# An antibody Fv against the sulfur carrier protein ThiS

The starting design is an antibody Fv set against ThiS, a sulfur carrier protein from Gammaproteobacteria. Every structure and binding outcome here is computed, with nothing measured in the lab.

Target: MPKLSLNGEQITLLDLKSLSSLLDDQGYQSQKIAVAINGSFVPRSQYGETMVNDNDEVDVIQAVGGG

Starting design: VH: EVQLQQSGVELVRAGSSVKMSCKASGYTFTDHYMNWVKQRPGQGLEWIGYNNIKRDVITYNEKFKGKTTLTVDKSSNTAYMQLRSLTSEDSAVYFCARSGRRAGALFGDYWGQGTTLTVSS VL: DIQMTQIPSSLSASLGDRVSISCRASQDIDSGVNWYQQKPDGTIKLLIYFTSNLESGVPSRFSGSGSGTDYSLTISNLEQEDIATYFCQQLLSNTRTFGGGTKLEIK

Here is the predicted structure of the unmutated complex.
Amino acid sequence: MPKLSLNGEQITLLDLKSLSSLLDDQGYQSQKIAVAINGSFVPRSQYGETMVNDNDEVDVIQAVGGG
Amino acid sequence: EVQLQQSGVELVRAGSSVKMSCKASGYTFTDHYMNWVKQRPGQGLEWIGYNNIKRDVITYNEKFKGKTTLTVDKSSNTAYMQLRSLTSEDSAVYFCARSGRRAGALFGDYWGQGTTLTVSS
Amino acid sequence: DIQMTQIPSSLSASLGDRVSISCRASQDIDSGVNWYQQKPDGTIKLLIYFTSNLESGVPSRFSGSGSGTDYSLTISNLEQEDIATYFCQQLLSNTRTFGGGTKLEIK
């Protein structure tokens, strides 16, 4: 089972999934956010085609002030 | 408080190598990536690469592959950058800069003071 | 490689003024822009991350905006301490390109 870091905490997935699916599962689907994987920024337009992998470090930044 | 203390001024001969340091304090060293940036007078800033310290993975700007080697010593909370085969084009101020807790997205939230390198012929 | 065209290269303004600095990327970078301040003594600080997020400890007179290829940093109510060179940086590609810088002087 893939294991990855989300905002510094390890999570275990049942299967490999897209970044958009990960974000939805973690409750980010309606939020203004920025995302990096392994220190590389991922544009929002690429969330659906970007796969998260075993040992990835995913960092999600929520917009300050709701913006 | 987060501090990045860089090693002192370097004056070295062309063709030699130099290794400069960046000592981190005030945070958990392995929780953040460490970046390096070059600044030549009149040429602005160039990103060299970063070390994902927790995973021991290094990503270089392609322009700097072969010129630079990034390493860390986790026991001393110190990051190092080695430059090889020095030429006058390597004369610059070099900064270390930490990626924030949201790594990559909060790029360069704290910077060292810079290390000035002068390469003489 | 993503180019960041920063304008103006230098700028002179009065205390209390409002100024804006522009960065244009050679391609859509989806808000992946940071802004930095370099003081005359050479020290560098993060001001704004991901287009519009104000870094902790940065005065609220600094703000960022933009989308797609066009981004700006705005400084309102200029103060003497704002004398510096300002840089934008794109985060999308592994070159993480900086703009050429804007040197701000207070007349």

Numbering runs sequentially along each chain, not by an antibody scheme. Residues marked VH or VL are the binder's, and all others are the target's.

VH Tyr33, Asn52 and Arg55 gather around the target's Glu57, while VH Tyr50 and VL Arg96 hydrogen-bond to the backbone of the Asn38–Gly39 loop. VL Asp30, Phe50 and Leu92 surround the target's Phe41. Each candidate is compared with its parent, the best design so far.

## The VH loops and the VL rim

The first candidate changes VH Arg55 to Trp and VH Arg102 to Asp. The former arginine rests against Glu57, and the latter grazes Ile61. This variant should bind less tightly than the parent. It has no reliable pose, but removing two positive charges and adding a negative one plausibly suits the acidic Glu57 and Asp59 poorly.

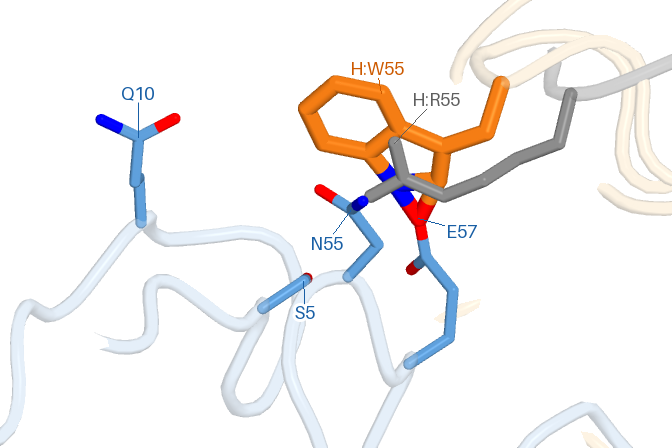
VH Arg55 to Trp near Asn55 and Glu57, with the old side chain gray, the new one orange and target residues blue. Here and below, any dashes link polar atoms that lie close in one sampled model; the description keeps to bonds found in a majority of the models.

Next come VH Ala105 to Val, at a position without steady contact, and VL Asn94 to His, where asparagine brushes Ser40. With these edits, the binder likely ranks below the parent. No dependable pose emerges, so the contacts offer no explanation.

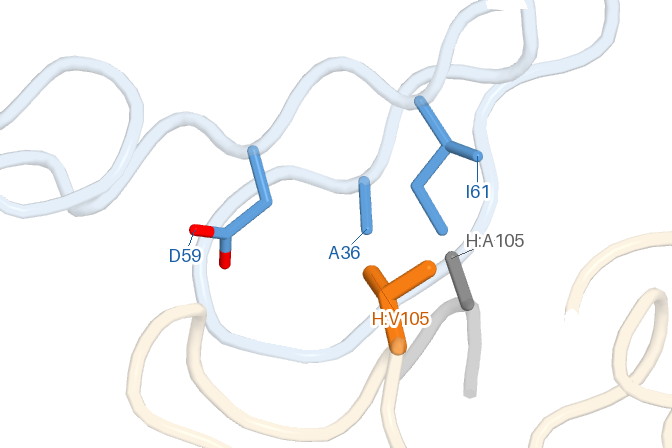
VH Ala105 to Val, with target Ala36, Asp59 and Ile61.

VH Ala103 to Met is paired with VL Asp30 to Tyr. The alanine makes no lasting contact, while the aspartate lies against Phe41, Pro43 and Arg44 and hydrogen-bonds to the Arg44 backbone. Predicted affinity stays about the same, and the parent is kept. VL Tyr30 retains only Pro43, VH Met103 skims Ile61, and VH Arg102 gains a hydrogen bond to the Asn7 backbone. Gains and losses may cancel.

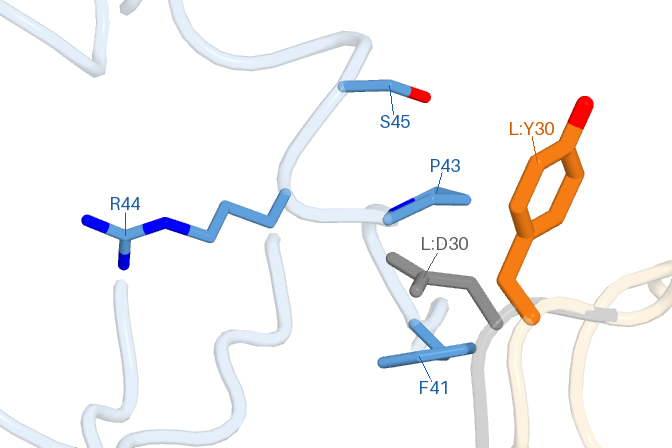
VL Asp30 to Tyr, with target Phe41, Pro43, Arg44 and Ser45.

## CDR-L2 and CDR-L3

VL Asn53 to Asp alters a residue that hydrogen-bonds to the Val64 backbone. The variant is expected to bind more weakly than the parent. Its pose is uncertain, but chemistry suggests a reason: asparagine's amide can donate a hydrogen bond to a backbone carbonyl, and a charged aspartate cannot.

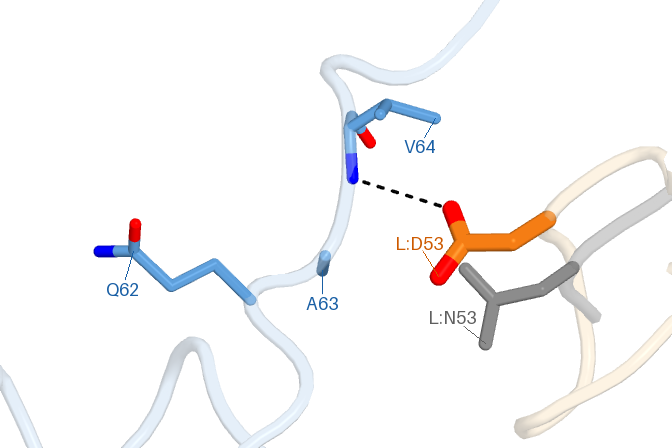
VL Asn53 to Asp, with target Gln62, Ala63 and Val64.

VL Leu92 to Glu replaces a side chain nestled against Phe41 and Pro43. The binder now likely ranks above the parent, and this candidate becomes the new parent. The glutamate keeps only Phe41. VL Ser31 also meets that ring, while VL Phe50 leaves it and gains Lys32 and Gln62. The benefit may come from this resettling of VL, since the glutamate forms no salt bridge.

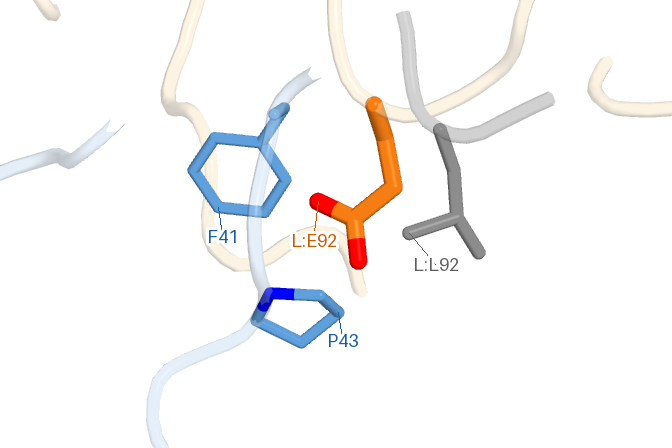
VL Leu92 to Glu, with target Phe41 and Pro43.

## Around Glu57, Asp59 and Phe41

The next candidate takes VH Tyr33 to Val and VH Gly104 to Leu. The tyrosine covers Asn38, Gly39 and Glu57 and hydrogen-bonds to Glu57, whereas the glycine has no steady partner. Together the edits weaken predicted affinity. VH Leu104 gains packing and a backbone hydrogen bond with Asp59, but VH Val33 falls out of contact and VH Asn52 loses its bond to Glu57. Those losses probably outweigh the gains.

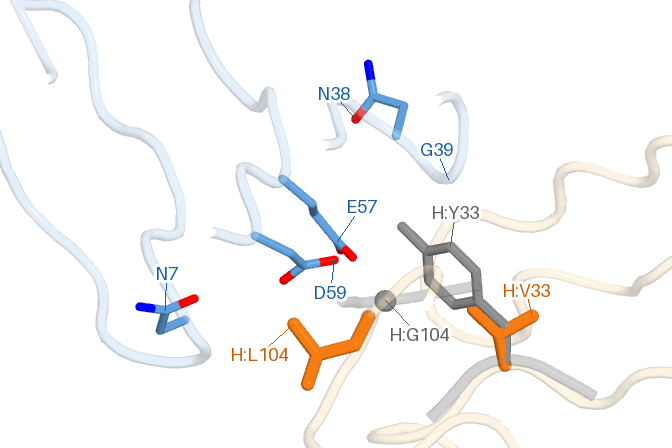
VH Tyr33 to Val and VH Gly104 to Leu, with target Asn38, Gly39, Glu57 and Asp59.

VH Ala103 to Val comes with VL Ser31 to Asp. The alanine now just reaches Ile61, and the serine sits against Phe41. This variant should bind far less tightly than the parent. Without a trustworthy pose, neither edit can be singled out, though a charge beside an aromatic face may be costly.

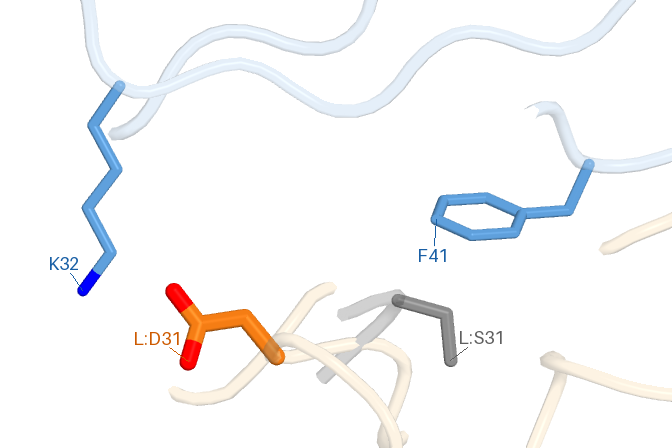
VL Ser31 to Asp, laid onto the parent's pose, with target Lys32 and Phe41.

Next are VH Arg101 to Tyr and VL Glu92 to Val. The arginine lightly touches Gly8 and Asp59, and the glutamate leans on Phe41. With this pair, the binder likely ranks below the parent. VH Tyr101 lies on Asn7 and Gly8, bonding to the Gly8 backbone, and VL Val92 reaches Phe41 and Pro43. However, VL Asp30 and Ser31 leave Phe41. That shift, or losing a positive charge near Asp59, could account for the drop.

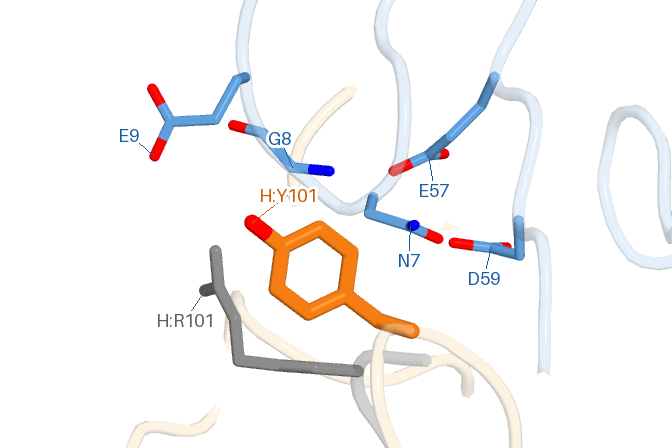
VH Arg101 to Tyr, with target Asn7, Gly8, Glu57 and Asp59.

VH Arg55 to Phe is combined with VH Leu106 to Ile. In this parent the arginine hydrogen-bonds to Asn38 and lies along Glu57, while the leucine contacts Ala36 and Ile61. Predicted affinity falls sharply, and no convincing pose is found. Phenylalanine cannot supply arginine's charge or hydrogen bond, and isoleucine's earlier branching may fit poorly. Either could be responsible.

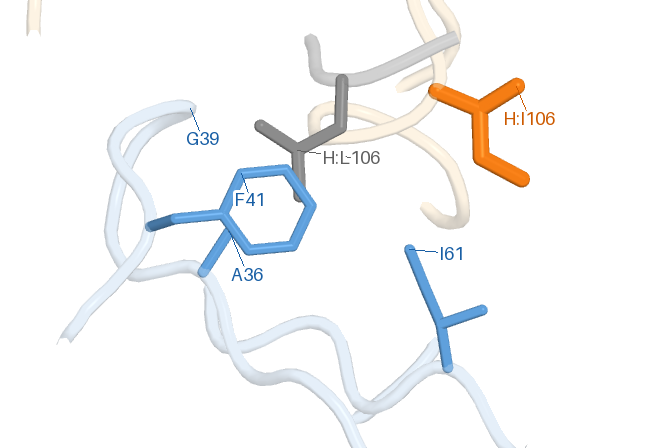
VH Leu106 to Ile, with target Ala36, Gly39, Phe41 and Ile61.

## CDR-H3 and its neighboring loops

VH Arg102 to Tyr and VH Ala103 to Gly change adjacent residues with only glancing contacts, the arginine to Asn7 and Asp59 and the alanine to Ile61. The variant should bind more tightly than the parent, and both edits are carried forward. VH Tyr102 settles on Asn7 and Gly8, and its backbone hydrogen-bonds to Asp59. VH Leu106 gains Phe41 and Asp59, and VL Leu91 joins Phe41 as VL Asp30 and Glu92 leave it. The ring may suit the exposed backbone at Gly8, while glycine may let the loop approach more closely.

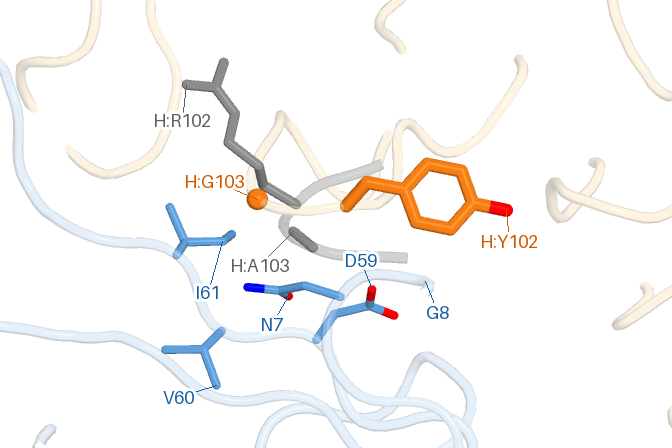
VH Arg102 to Tyr and VH Ala103 to Gly, with target Asn7, Gly8, Asp59 and Ile61.

VH Tyr33 to His is tried with VL Ser31 to Ala. The tyrosine still spans Asn38, Gly39 and Glu57, bonding to the last, and the serine still meets Phe41. With these edits, the binder likely ranks far below the parent. VL Ala31 keeps its contact, but VH His33 only brushes the tyrosine's partners, and VH Asn52 and Arg101 lose contacts with Glu57. As with valine, a shorter side chain seems to loosen the whole Glu57 cluster.

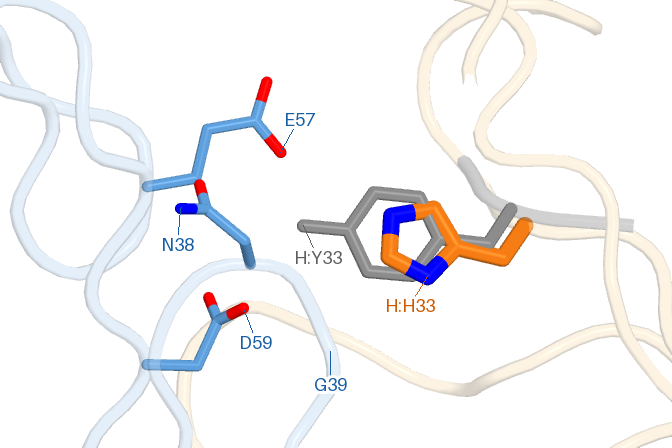
VH Tyr33 to His, with target Asn38, Gly39, Glu57 and Asp59.

The next pair is VH Lys54 to Arg and VH Ala105 to Pro. The lysine hardly reaches Glu57, and the alanine has no steady contact. Predicted affinity improves, so this candidate becomes the parent. VH Arg54 forms a salt bridge with Glu57, VH Arg55 packs against the same residue, and VL Glu92 picks up Pro43. The salt bridge is an appealing explanation, but VH Pro105, though still off the target, may help by stiffening the loop.

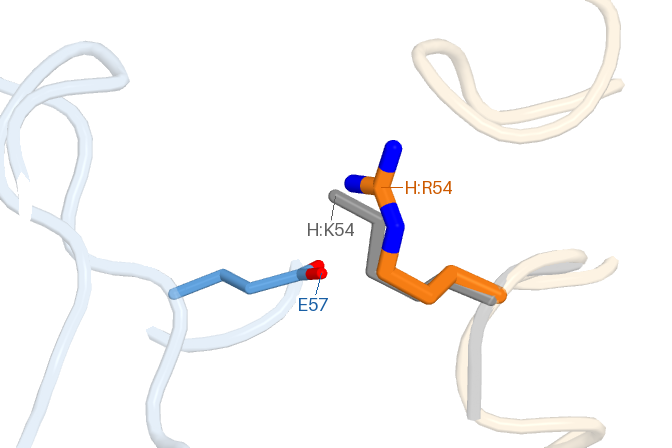
VH Lys54 to Arg, with target Glu57.

## The Phe41 face and the Asn7 loop

VL Gly32 to Ala adds a methyl group at a position with no steady target contact. This variant should bind much less tightly than the parent. The alanine touches Phe41, but VL Ser31 loses that ring, VH Arg55 loses its packing on Glu57, and VH Leu106 trades Gly39 for Ile61. Even one methyl may crowd Phe41 enough to shift the whole Fv.

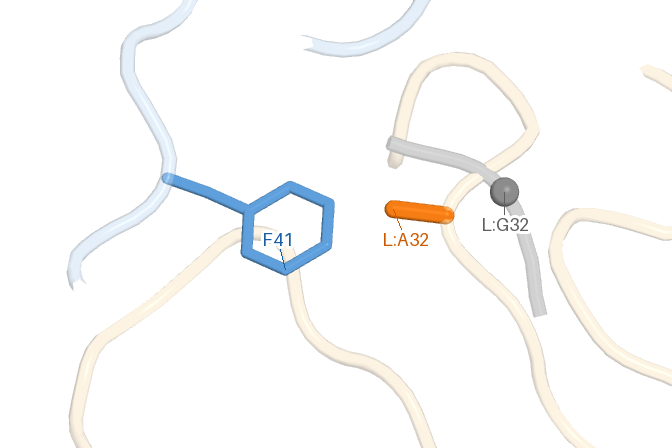
VL Gly32 to Ala, with target Phe41.

VL Ser31 to Asp returns, now with VL Thr95 to Ser. The serine rests on Phe41, and the threonine makes no consistent contact. The binder likely ranks far below the parent. VL Asp31 forms salt bridges with Lys32 and Arg44 instead of packing on Phe41, VL Phe50 loses Gln62, and VL Ser95 stays clear of the target. Both candidates carrying this aspartate fare badly, which suggests that exposed salt bridges do not repay the disturbed packing, although the edit is never tested alone.

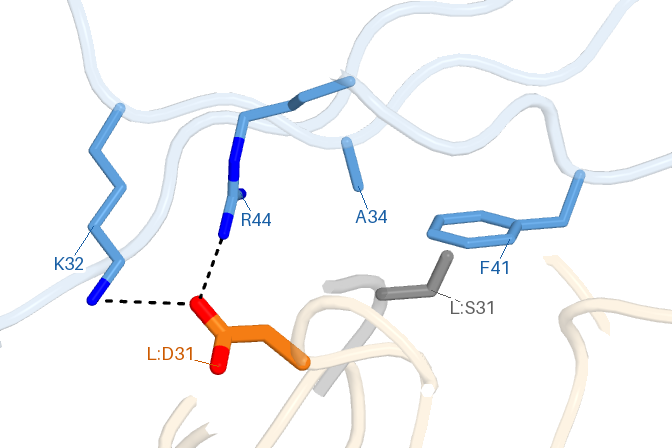
VL Ser31 to Asp, with target Lys32, Phe41 and Arg44.

VH Tyr102 to Ser is paired with VL Glu92 to Leu. The tyrosine covers Asn7 and Gly8, with a backbone bond to Asp59, and the glutamate touches Pro43. Predicted affinity drops steeply. VH Ser102 only grazes those partners, and VH Gly103 loses its backbone bond to Asn7. VL Leu92 contacts Phe41 and Pro43, while VL Ser31 leaves Phe41. Both edits probably contribute, as the ring is gone and leucine was already less favored than glutamate at VL position 92.

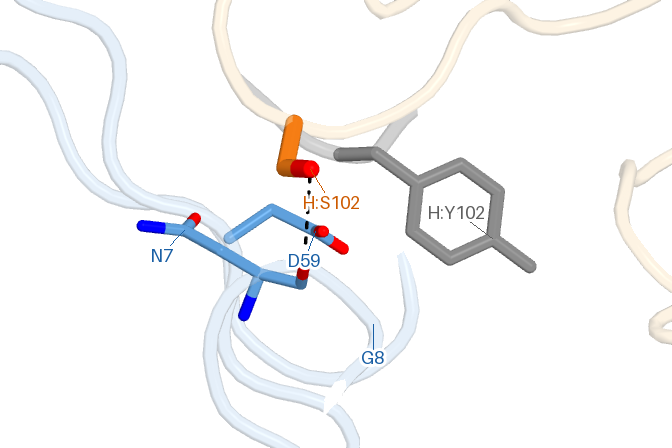
VH Tyr102 to Ser, with target Asn7, Gly8 and Asp59.

## What ThiS wants from a binder

The best design overall carries VH Lys54 to Arg, Arg102 to Tyr, Ala103 to Gly and Ala105 to Pro, plus VL Leu92 to Glu. It is predicted to bind far better than the start, with moderate confidence in the modelled interface.

Final design: VH: EVQLQQSGVELVRAGSSVKMSCKASGYTFTDHYMNWVKQRPGQGLEWIGYNNIRRDVITYNEKFKGKTTLTVDKSSNTAYMQLRSLTSEDSAVYFCARSGRYGGPLFGDYWGQGTTLTVSS VL: DIQMTQIPSSLSASLGDRVSISCRASQDIDSGVNWYQQKPDGTIKLLIYFTSNLESGVPSRFSGSGSGTDYSLTISNLEQEDIATYFCQQLESNTRTFGGGTKLEIK

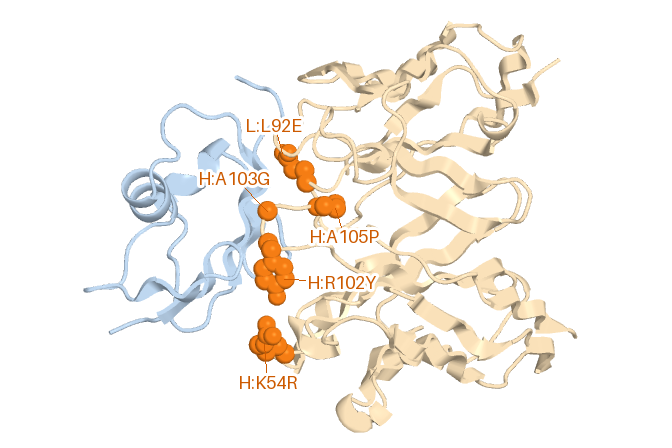
The final complex, with the target pale blue, the binder pale orange and side chains that differ from the start as orange spheres.

The predictions favor positive charge and hydrogen-bond donors around the target's Glu57 and Asp59. VH Arg54 forms a salt bridge to Glu57 and VH Arg101 to both, supported by VH Tyr33, Asn52 and Arg55. Over Asn7 and Gly8 they favor a ring followed by a glycine, as in VH Tyr102 and Gly103.

Around Phe41, the preferred arrangement is uncharged packing from VH Leu106 and VL Ser31 and Leu91, with glycine at VL position 32 and VL Glu92 beside Pro43. VL Phe50 covers Ala34 and Ile61, while VL Asn53, VL Arg96 and VH Tyr50 hydrogen-bond to exposed target backbone.

The clearest things to avoid, each tested alone, are alanine at VL Gly32 and aspartate at VL Asn53. Paired edits also argue, less firmly, against shortening VH Tyr33 or Tyr102, swapping VH Arg55 or Arg101 for an aromatic, and putting aspartate at VL Ser31.